# Side-chain replacements in a minibinder against an NTF2 fold immunity protein

The target is an NTF2 fold immunity protein from Chromobacterium.

Target sequence: MTPQETIGQYLKEMLDWEINFYKEQKGEAYKTDPAEREKSKKIARERLRIIFEKYVKDSEQNEIADAALTTMVVDRPPAYEQTIIEEISSTHNYVITKQNSGFENFFRYTLQENGSKWLIEKLHFSADGKKWKLAESL

Starting binder: SIDYAEVAKQLLEEGATIEEAKDIVDLIKELVEWIEDLKTAPKGLRKHLKQMIELAIAKIKIKIEKIRSDPERRKYLNN

Predicted complex (target, then binder):
């Protein structure tokens, strides 16, 4: 599987997670019942952890994965609906995407090869696709 | 509270289309929501929100600058 295919699958799983958790947050049970809200958060966090175990380098010790598991922010419009706009260079194994809607920010995923897999190591973001800043969270 | 109708009016006076003005106003509304969320956010979430706010401000500035710097629009602005 290529880095580009890896990011495509990662984004698909993250989008599914985002949509499901967003829907739960809009539900009456989540809004009005603290016990149901905590149960929903626990389930959402475990689903996110499983995604990160699959796609993120050293997921249990990865700081930006840990930040995402702690905060579980769901953007509006969907943050993980992104289009891959640049191929990986031979000197840097990275994939550049652009959000399809909303702020339409750019993201740069840096991947490391691990056996037959590619794992996300870092994320940078940019408003203009030229000035990049290291992300604090996935 | 921000007067979003006035923001849209000013963008239209600067040459924005109705769609561009609505797009920018919608983005400003999202930014304001994140700024409000930051006021009560726990420490772990604050760092992420600050990054998203910074990114949103940069994107909004880019969109407004494109409207203001467009030579075709400046031909038709009176005053």
């Amino acid at each position: 599987m290529t880095p580009q295919e890896t990011i495509g699958q990662y984004l698909k799983e993250m989008l599914d997670w985002e949509i499901n958790f967003y829907k739960e947050q809009k539900g009456e049970a989540y809004k009005t019942d603290p016990a149901e809200r905590e149960k929903s958060k626990k389930i959402a966090r475990e689903r996110l952890r499983i995604i990160f175990e699959k796609y993120v380098k050293d997921s249990e010790q990865n700081e930006i994965a840990d930040a995402a598991l702690t905060t579980m922010v769901v953007d509006r419009p969907p943050a993980y609906e992104q289009t891959i706009i640049e191929e990986i260079s031979s000197t840097h194994n990275y994939v550049i995407t652009k959000q399809n809607s909303g702020f339409e920010n750019f993201f740069r995923y840096t991947l490391q090869e691990n056996g037959s897999k590619w794992l996300i190591e870092k994320l940078h973001f940019s408003a203009d696709g030229k000035k990049w800043k290291l992300a604090e969270s996935l | 509270s921000i007067d979003y109708a006035e923001v849209a009016k000013q963008l239209l006076e600067e040459g924005a289309t109705i769609e561009e003005a609505k797009d920018i106003v919608d983005l400003i509304k999202e930014l304001v929501e994140w700024i409000e969320d930051l006021k009560t956010a726990p420490k772990g979430l604050r760092k992420h929100l600050k990054q998203m706010i910074e990114l949103a401000i940069a994107k909004i500035k880019i969109k407004i600058e494109k409207i203001r710097s467009d030579p075709e629009r400046r031909k038709y602005l009176n005053n």

All structures and binding effects here come from computation, and none has been measured.

## Candidate 1: L55→Y/A56→I

In the L55→Y/A56→I variant, predicted binding is weaker than in the starting design, which remains the current lead. Binder L55 lies against target N105, F125, S126 and A127, while A56 meets target F103. Both replacements add bulk, so crowding is plausible, but the variant cannot be placed reliably and neither replacement can be singled out.

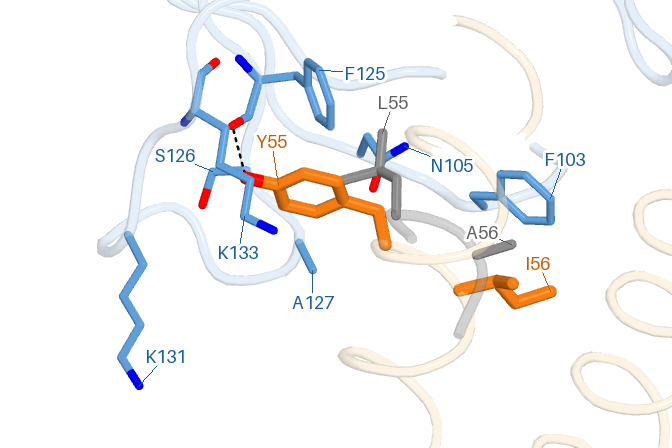
L55→Y/A56→I near target F103, N105, F125 and A127, with old side chains gray, new ones orange and target residues blue. Throughout, dashed lines are the polar contacts of just the one model drawn; the discussion ignores those that don't recur across predictions.

## Candidate 2: E30→G

The computed effect of E30→G on binding is detrimental. Binder E30, on helix 2, rests against target R76 and F103. Glycine has no side chain to offer them and tends to loosen helices. Either could matter, though there is no dependable pose to check.

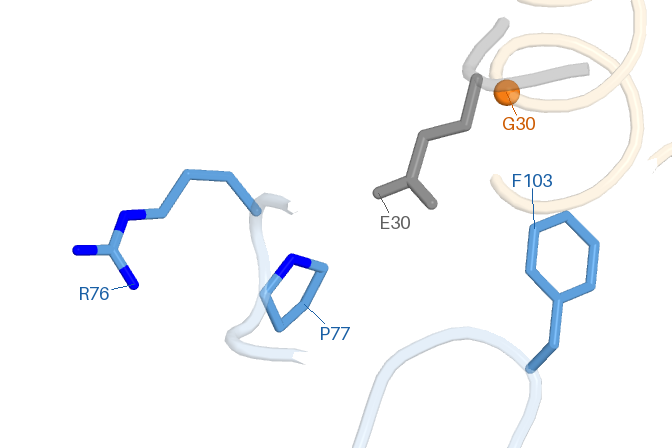
E30→G beside target R76, P77 and F103.

## Candidate 3: E30→I/E33→Q

Against the current lead, E30→I/E33→Q is predicted to make a better binder, and both replacements carry forward. Binder I30 keeps the contact with target F103, while Q33 gives up the salt bridge E33 makes with target R76. A hydrocarbon side chain may suit the phenyl ring better than glutamate does, but the gain belongs to the pair.

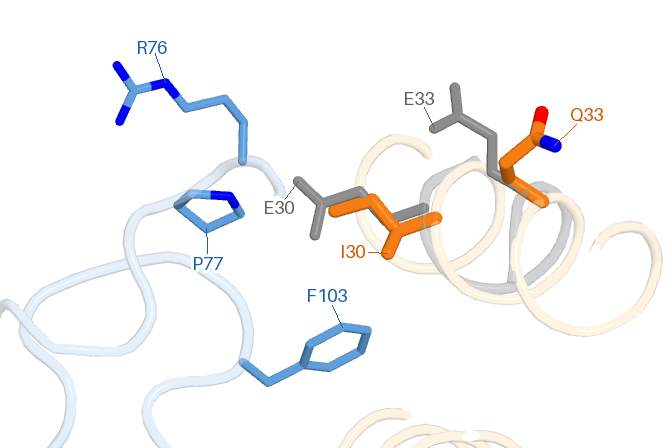
E30→I/E33→Q with target R76, P77 and F103.

## Candidate 4: L27→K/Q51→F

With L27→K/Q51→F, the modelled hold on the target is weaker than the current lead's. Binder K27 gains a hydrogen bond to the target G102 backbone and a salt bridge to E104. Binder F51, however, touches only target F125 and cannot reproduce glutamine's hydrogen bonds to the L134 and E136 backbone. Binder L55 also loses target S126 and A127. These losses seem to outweigh the gains.

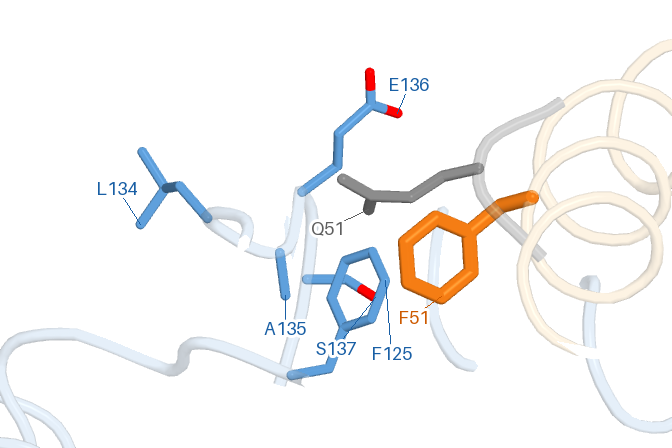
Q51→F near target F125, L134, A135 and E136.

## Candidate 5: L27→F/Q51→E

The predicted effect of L27→F/Q51→E is strongly detrimental. No trustworthy pose emerges, so any reason is inferred from the current lead. There, binder Q51 bonds to the target backbone at L134 and E136. Glutamate lacks the amide's hydrogen bond donor and would bring negative charge near E136. The ring at binder position 27 may also contribute.

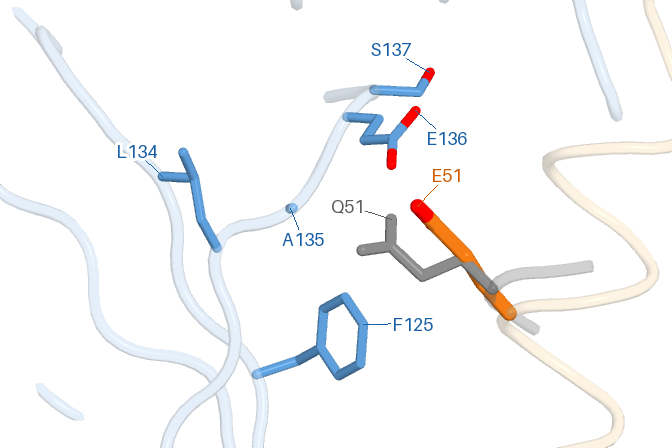
Q51→E among target F125, L134 and E136.

## Candidate 6: L27→F/L45→V

L27→F/L45→V is expected to leave a far poorer binder than the current lead. In the lead, binder L27 sits against target G102 and F103, and binder L45 against target T71. The variant's placement is uncertain. Two large drops now share F27, which casts suspicion on the ring, although shortening residue 45 could also be costly.

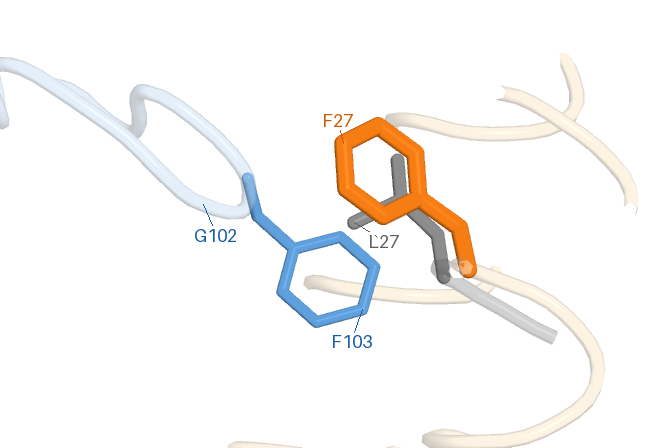
L27→F next to target G102 and F103.

## Candidate 7: Q51→Y

In the Q51→Y variant, computed binding is weaker than in the current lead. This single replacement shows that binder position 51 matters in itself. The new contacts are unresolved, but a rigid tyrosine probably cannot put its hydroxyl where glutamine's amide meets the backbone of target L134 and E136.

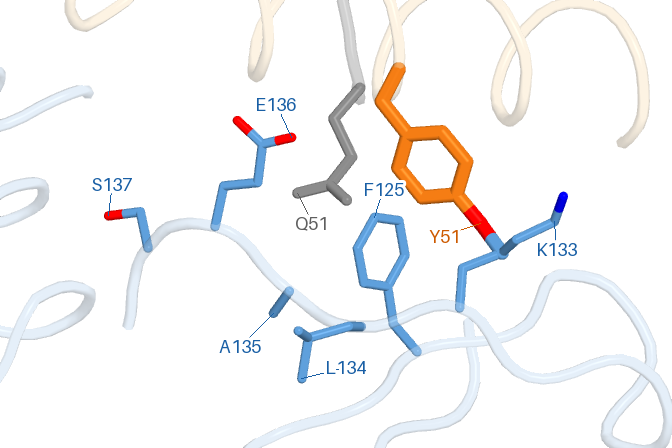
Q51→Y alongside target F125 and K133 through S137.

## Candidate 8: L27→Y/Q51→V

The modelled effect of L27→Y/Q51→V is severely unfavorable, and the complex has no reliable geometry. Valine is short and nonpolar, so it cannot supply the hydrogen bonds of binder Q51, and tyrosine may fit badly beside target G102 and F103. Their shares of the loss cannot be separated.

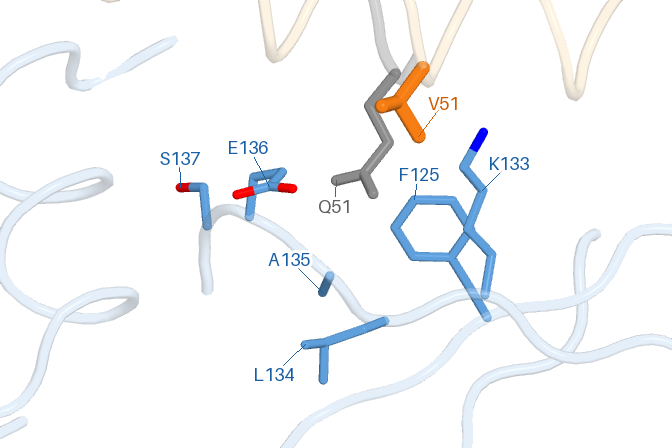
Q51→V with target F125, L134, A135 and E136.

## Candidate 9: K59→G

Against the current lead, K59→G is predicted to give a far better binder, and it is kept. Binder K59 contacts target F103 and hydrogen bonds to the backbone of E104 and A127, whereas G59 only grazes target F103, N105 and A127.

Those local losses do not explain the gain, but the binder also shifts. Its L45 reaches target A67, and its K63 meets target E104 and bonds to the G102 backbone. Removing the long side chain may allow a better overall seating.

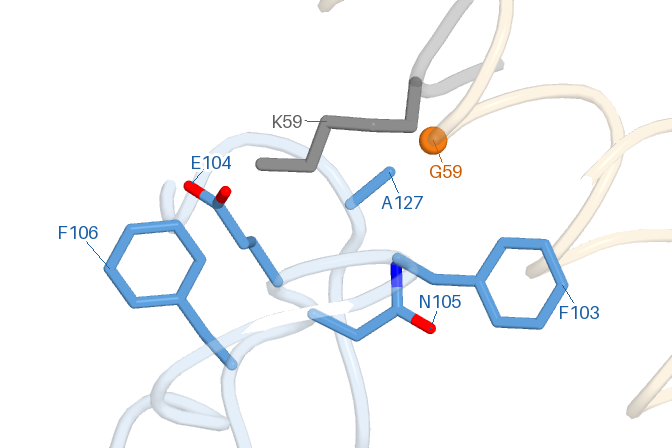
K59→G near target F103, E104, N105 and A127.

## Candidate 10: L55→I/I62→L

With L55→I/I62→L, predicted binding is weaker than in the current lead. Binder I55 retains target N105, F125 and S126 and adds A127, while L62 meets target A127 and D128 just as I62 does. The contacts leave this drop unexplained.

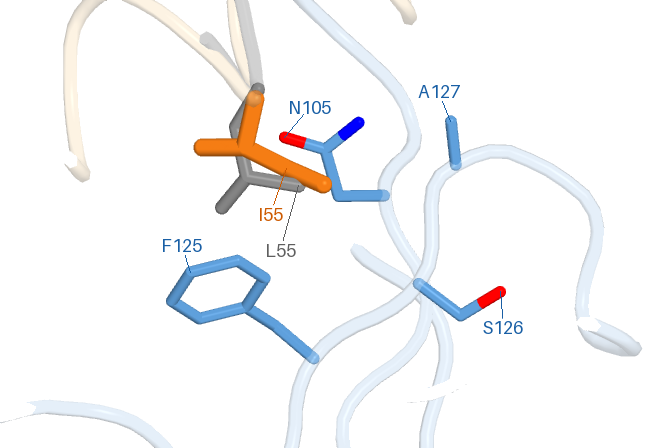
L55→I against target N105, F125, S126 and A127.

## Candidate 11: L45→N/M52→S

The computed effect of L45→N/M52→S is strongly detrimental. Binder L45 leans on target A67, but N45 merely brushes target T71, and binder K63 no longer rests against target E104. Binder residue 52 has no consistent target contact in either form. Trading two hydrophobic side chains for smaller polar ones may disturb how helix 3 sits.

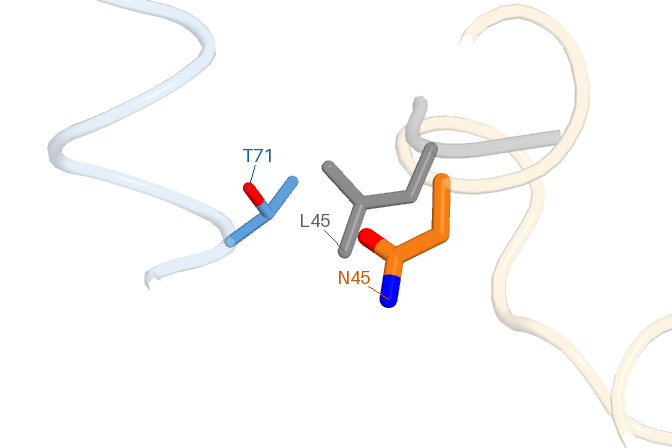
L45→N near target T71, with the old binder superimposed on the new pose.

## Candidate 12: I30→T

I30→T is predicted to leave the binder about as good as the current lead, so I30 stays. Threonine loses the contact with target R76 but keeps F103. A smaller beta-branched side chain apparently suffices here, perhaps because it still reaches that ring.

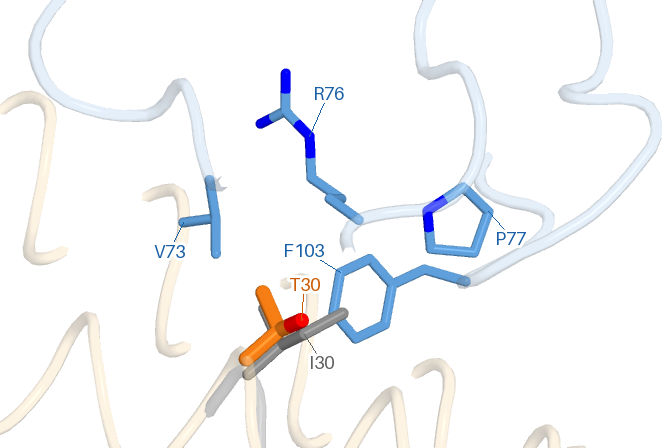
I30→T beside target V73, R76, P77 and F103.

## Candidate 13: D23→N/L27→N/G59→K

In the D23→N/L27→N/G59→K variant, modelled binding is stronger than in the current lead, and all three replacements carry forward. Binder D23 has no lasting target contact, and L27 offers only nonpolar contact to target P77, G102 and F103. Both new asparagines hydrogen bond to the target G102 backbone, and N27 still touches F103.

Restored binder K59 again bonds to the backbone of target E104 and A127. Binder K63 gains a bond to the target F103 backbone, although binder E54 loses its salt bridge to target K133. Since removing K59 helps earlier, its value may depend on its neighbors, or the asparagines may offset a cost.

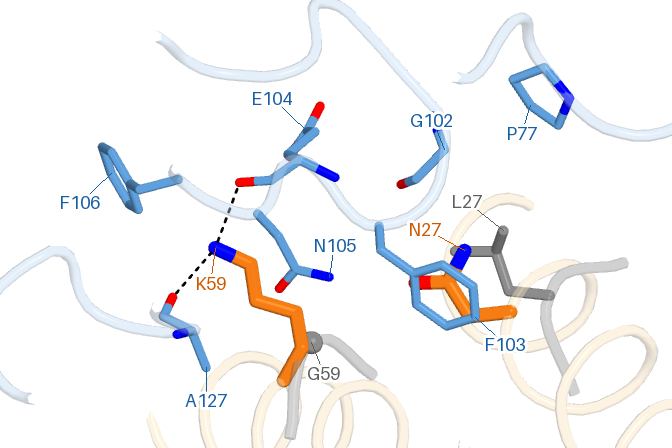
G59→K and L27→N with target G102, F103, E104 and A127.

## Candidate 14: L55→G

The predicted effect of L55→G is unfavorable. Binder L55 covers target N105, F125, S126 and A127, while glycine only skims F125. Binder H48 also loses its hydrogen bond to target A67 and its contact with T71, suggesting that the leucine both fills this patch and steadies the rest of helix 3.

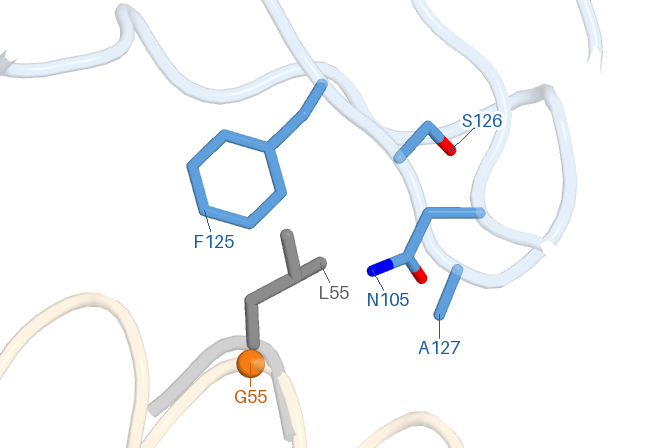
L55→G facing target N105, F125, S126 and A127.

## Candidate 15: N79→Q

Against the current lead, N79→Q is expected to leave binding essentially unchanged, and it is not adopted. This residue sits in a loop at the binder's C terminus, where neither amide makes sustained contact with the target.

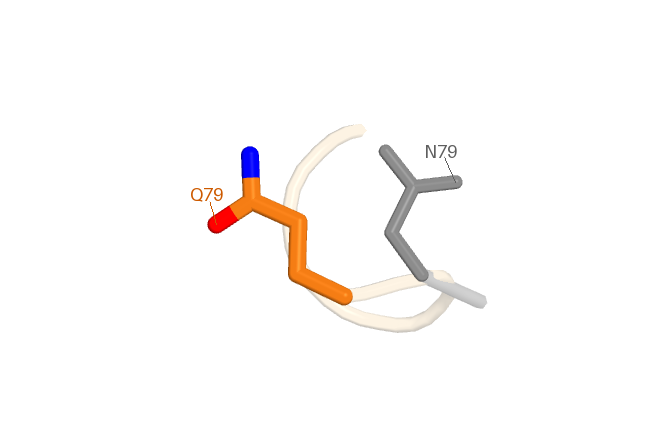
N79→Q, with no target residue close enough to draw.

## Candidate 16: N23→H/N27→S/W34→L

With N23→H/N27→S/W34→L, the computed hold on the target is far weaker than the current lead's. Binder H23 preserves its hydrogen bond to target G102, but S27 does not. Binder L34 meets target R76, giving up tryptophan's contacts with T71 and F103 and its bond to the T71 backbone. Binder H48 also loses its bond to target A67. A new salt bridge from binder D37 to target R76 appears insufficient compensation.

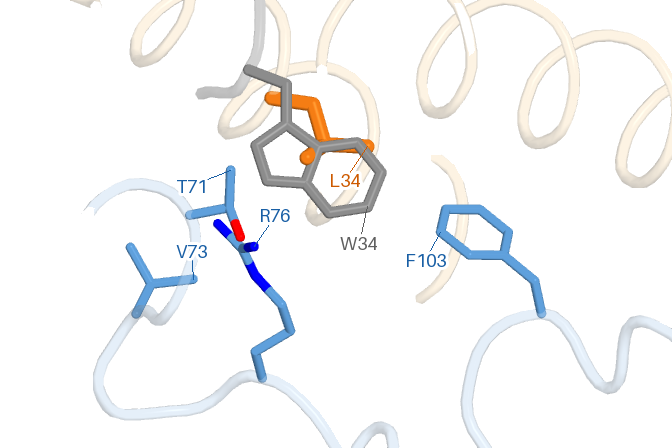
W34→L among target T71, V73, R76 and F103.

## Candidate 17: H48→W/Q51→M

The modelled effect of H48→W/Q51→M is severely detrimental. Binder H48 bonds to the target A67 backbone and touches T71 and S137, while the larger W48 meets only target V73. Binder M51 keeps target F125 but has no amide for L134 and E136. Binder W34 also switches its hydrogen bond from target T71 to D75. Lost backbone bonds are a likely cause, though neither replacement is isolated.

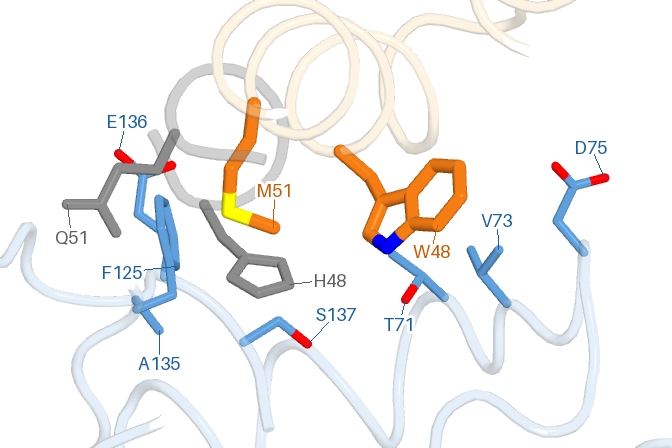
H48→W/Q51→M near target T71, V73, F125 and E136.

## Candidate 18: N27→L/Q33→E/A58→E

N27→L/Q33→E/A58→E is predicted to make a far poorer binder than the current lead. Binder residues 23 and 27 both lose their bonds to target G102, W34 loses its bond to target T71, and residue 33 leaves target V73. Where binder A58 just grazes target A127, E58 forms salt bridges with target K131 and K133 but approaches the like-charged D128. That repulsion and the missing hydrogen bonds may outweigh the new ion pairs.

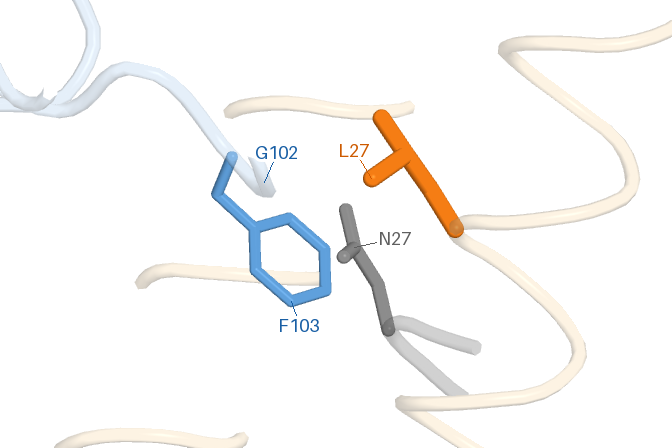
N27→L beside target G102 and F103.

## The final design and what this target wants

Candidate 13 is the best overall and is predicted to bind far better than the start. Its net replacements are D23→N/L27→N/E30→I/E33→Q.

Final binder: SIDYAEVAKQLLEEGATIEEAKNIVDNIKILVQWIEDLKTAPKGLRKHLKQMIELAIAKIKIKIEKIRSDPERRKYLNN

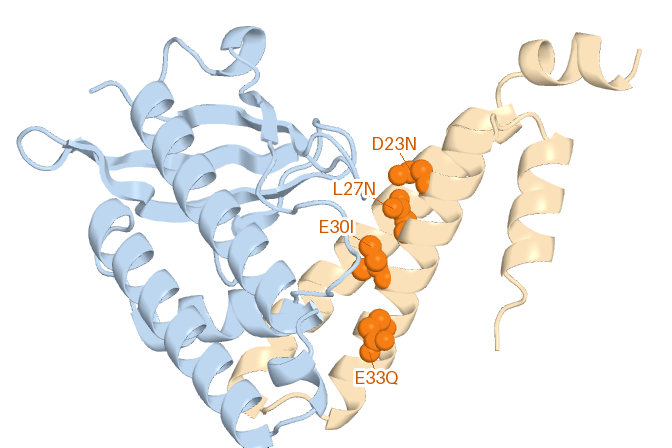
The whole final complex, with the target pale blue, the binder pale orange and side chains that differ from the start as orange spheres.

The predictions favor a binder that hydrogen bonds to the target's exposed backbone while covering target F103 and F125. On binder helix 2, that means asparagines at 23 and 27 for target G102, isoleucine or threonine at 30 against target F103, neutral glutamine at 33, and tryptophan at 34 spanning target T71 and F103. Most of these preferences rest on combined replacements.

On binder helix 3, the clearest cases are glutamine at 51, for the backbone of target L134 and E136, and leucine at 55, over the target F125 patch. Combined replacements also favor keeping binder H48 and the hydrophobic L45 and M52. Binder K59 and K63 engage the target's G102 to E104 loop, although glycine at 59 does far better in an earlier background.

The predictions argue against glycine at binder positions 30 and 55, aromatic, nonpolar or acidic replacements at 51, and probably aromatic rings at 27. They also discourage trading backbone hydrogen bonds for salt bridges, an exchange that repeatedly accompanies weaker predicted binding.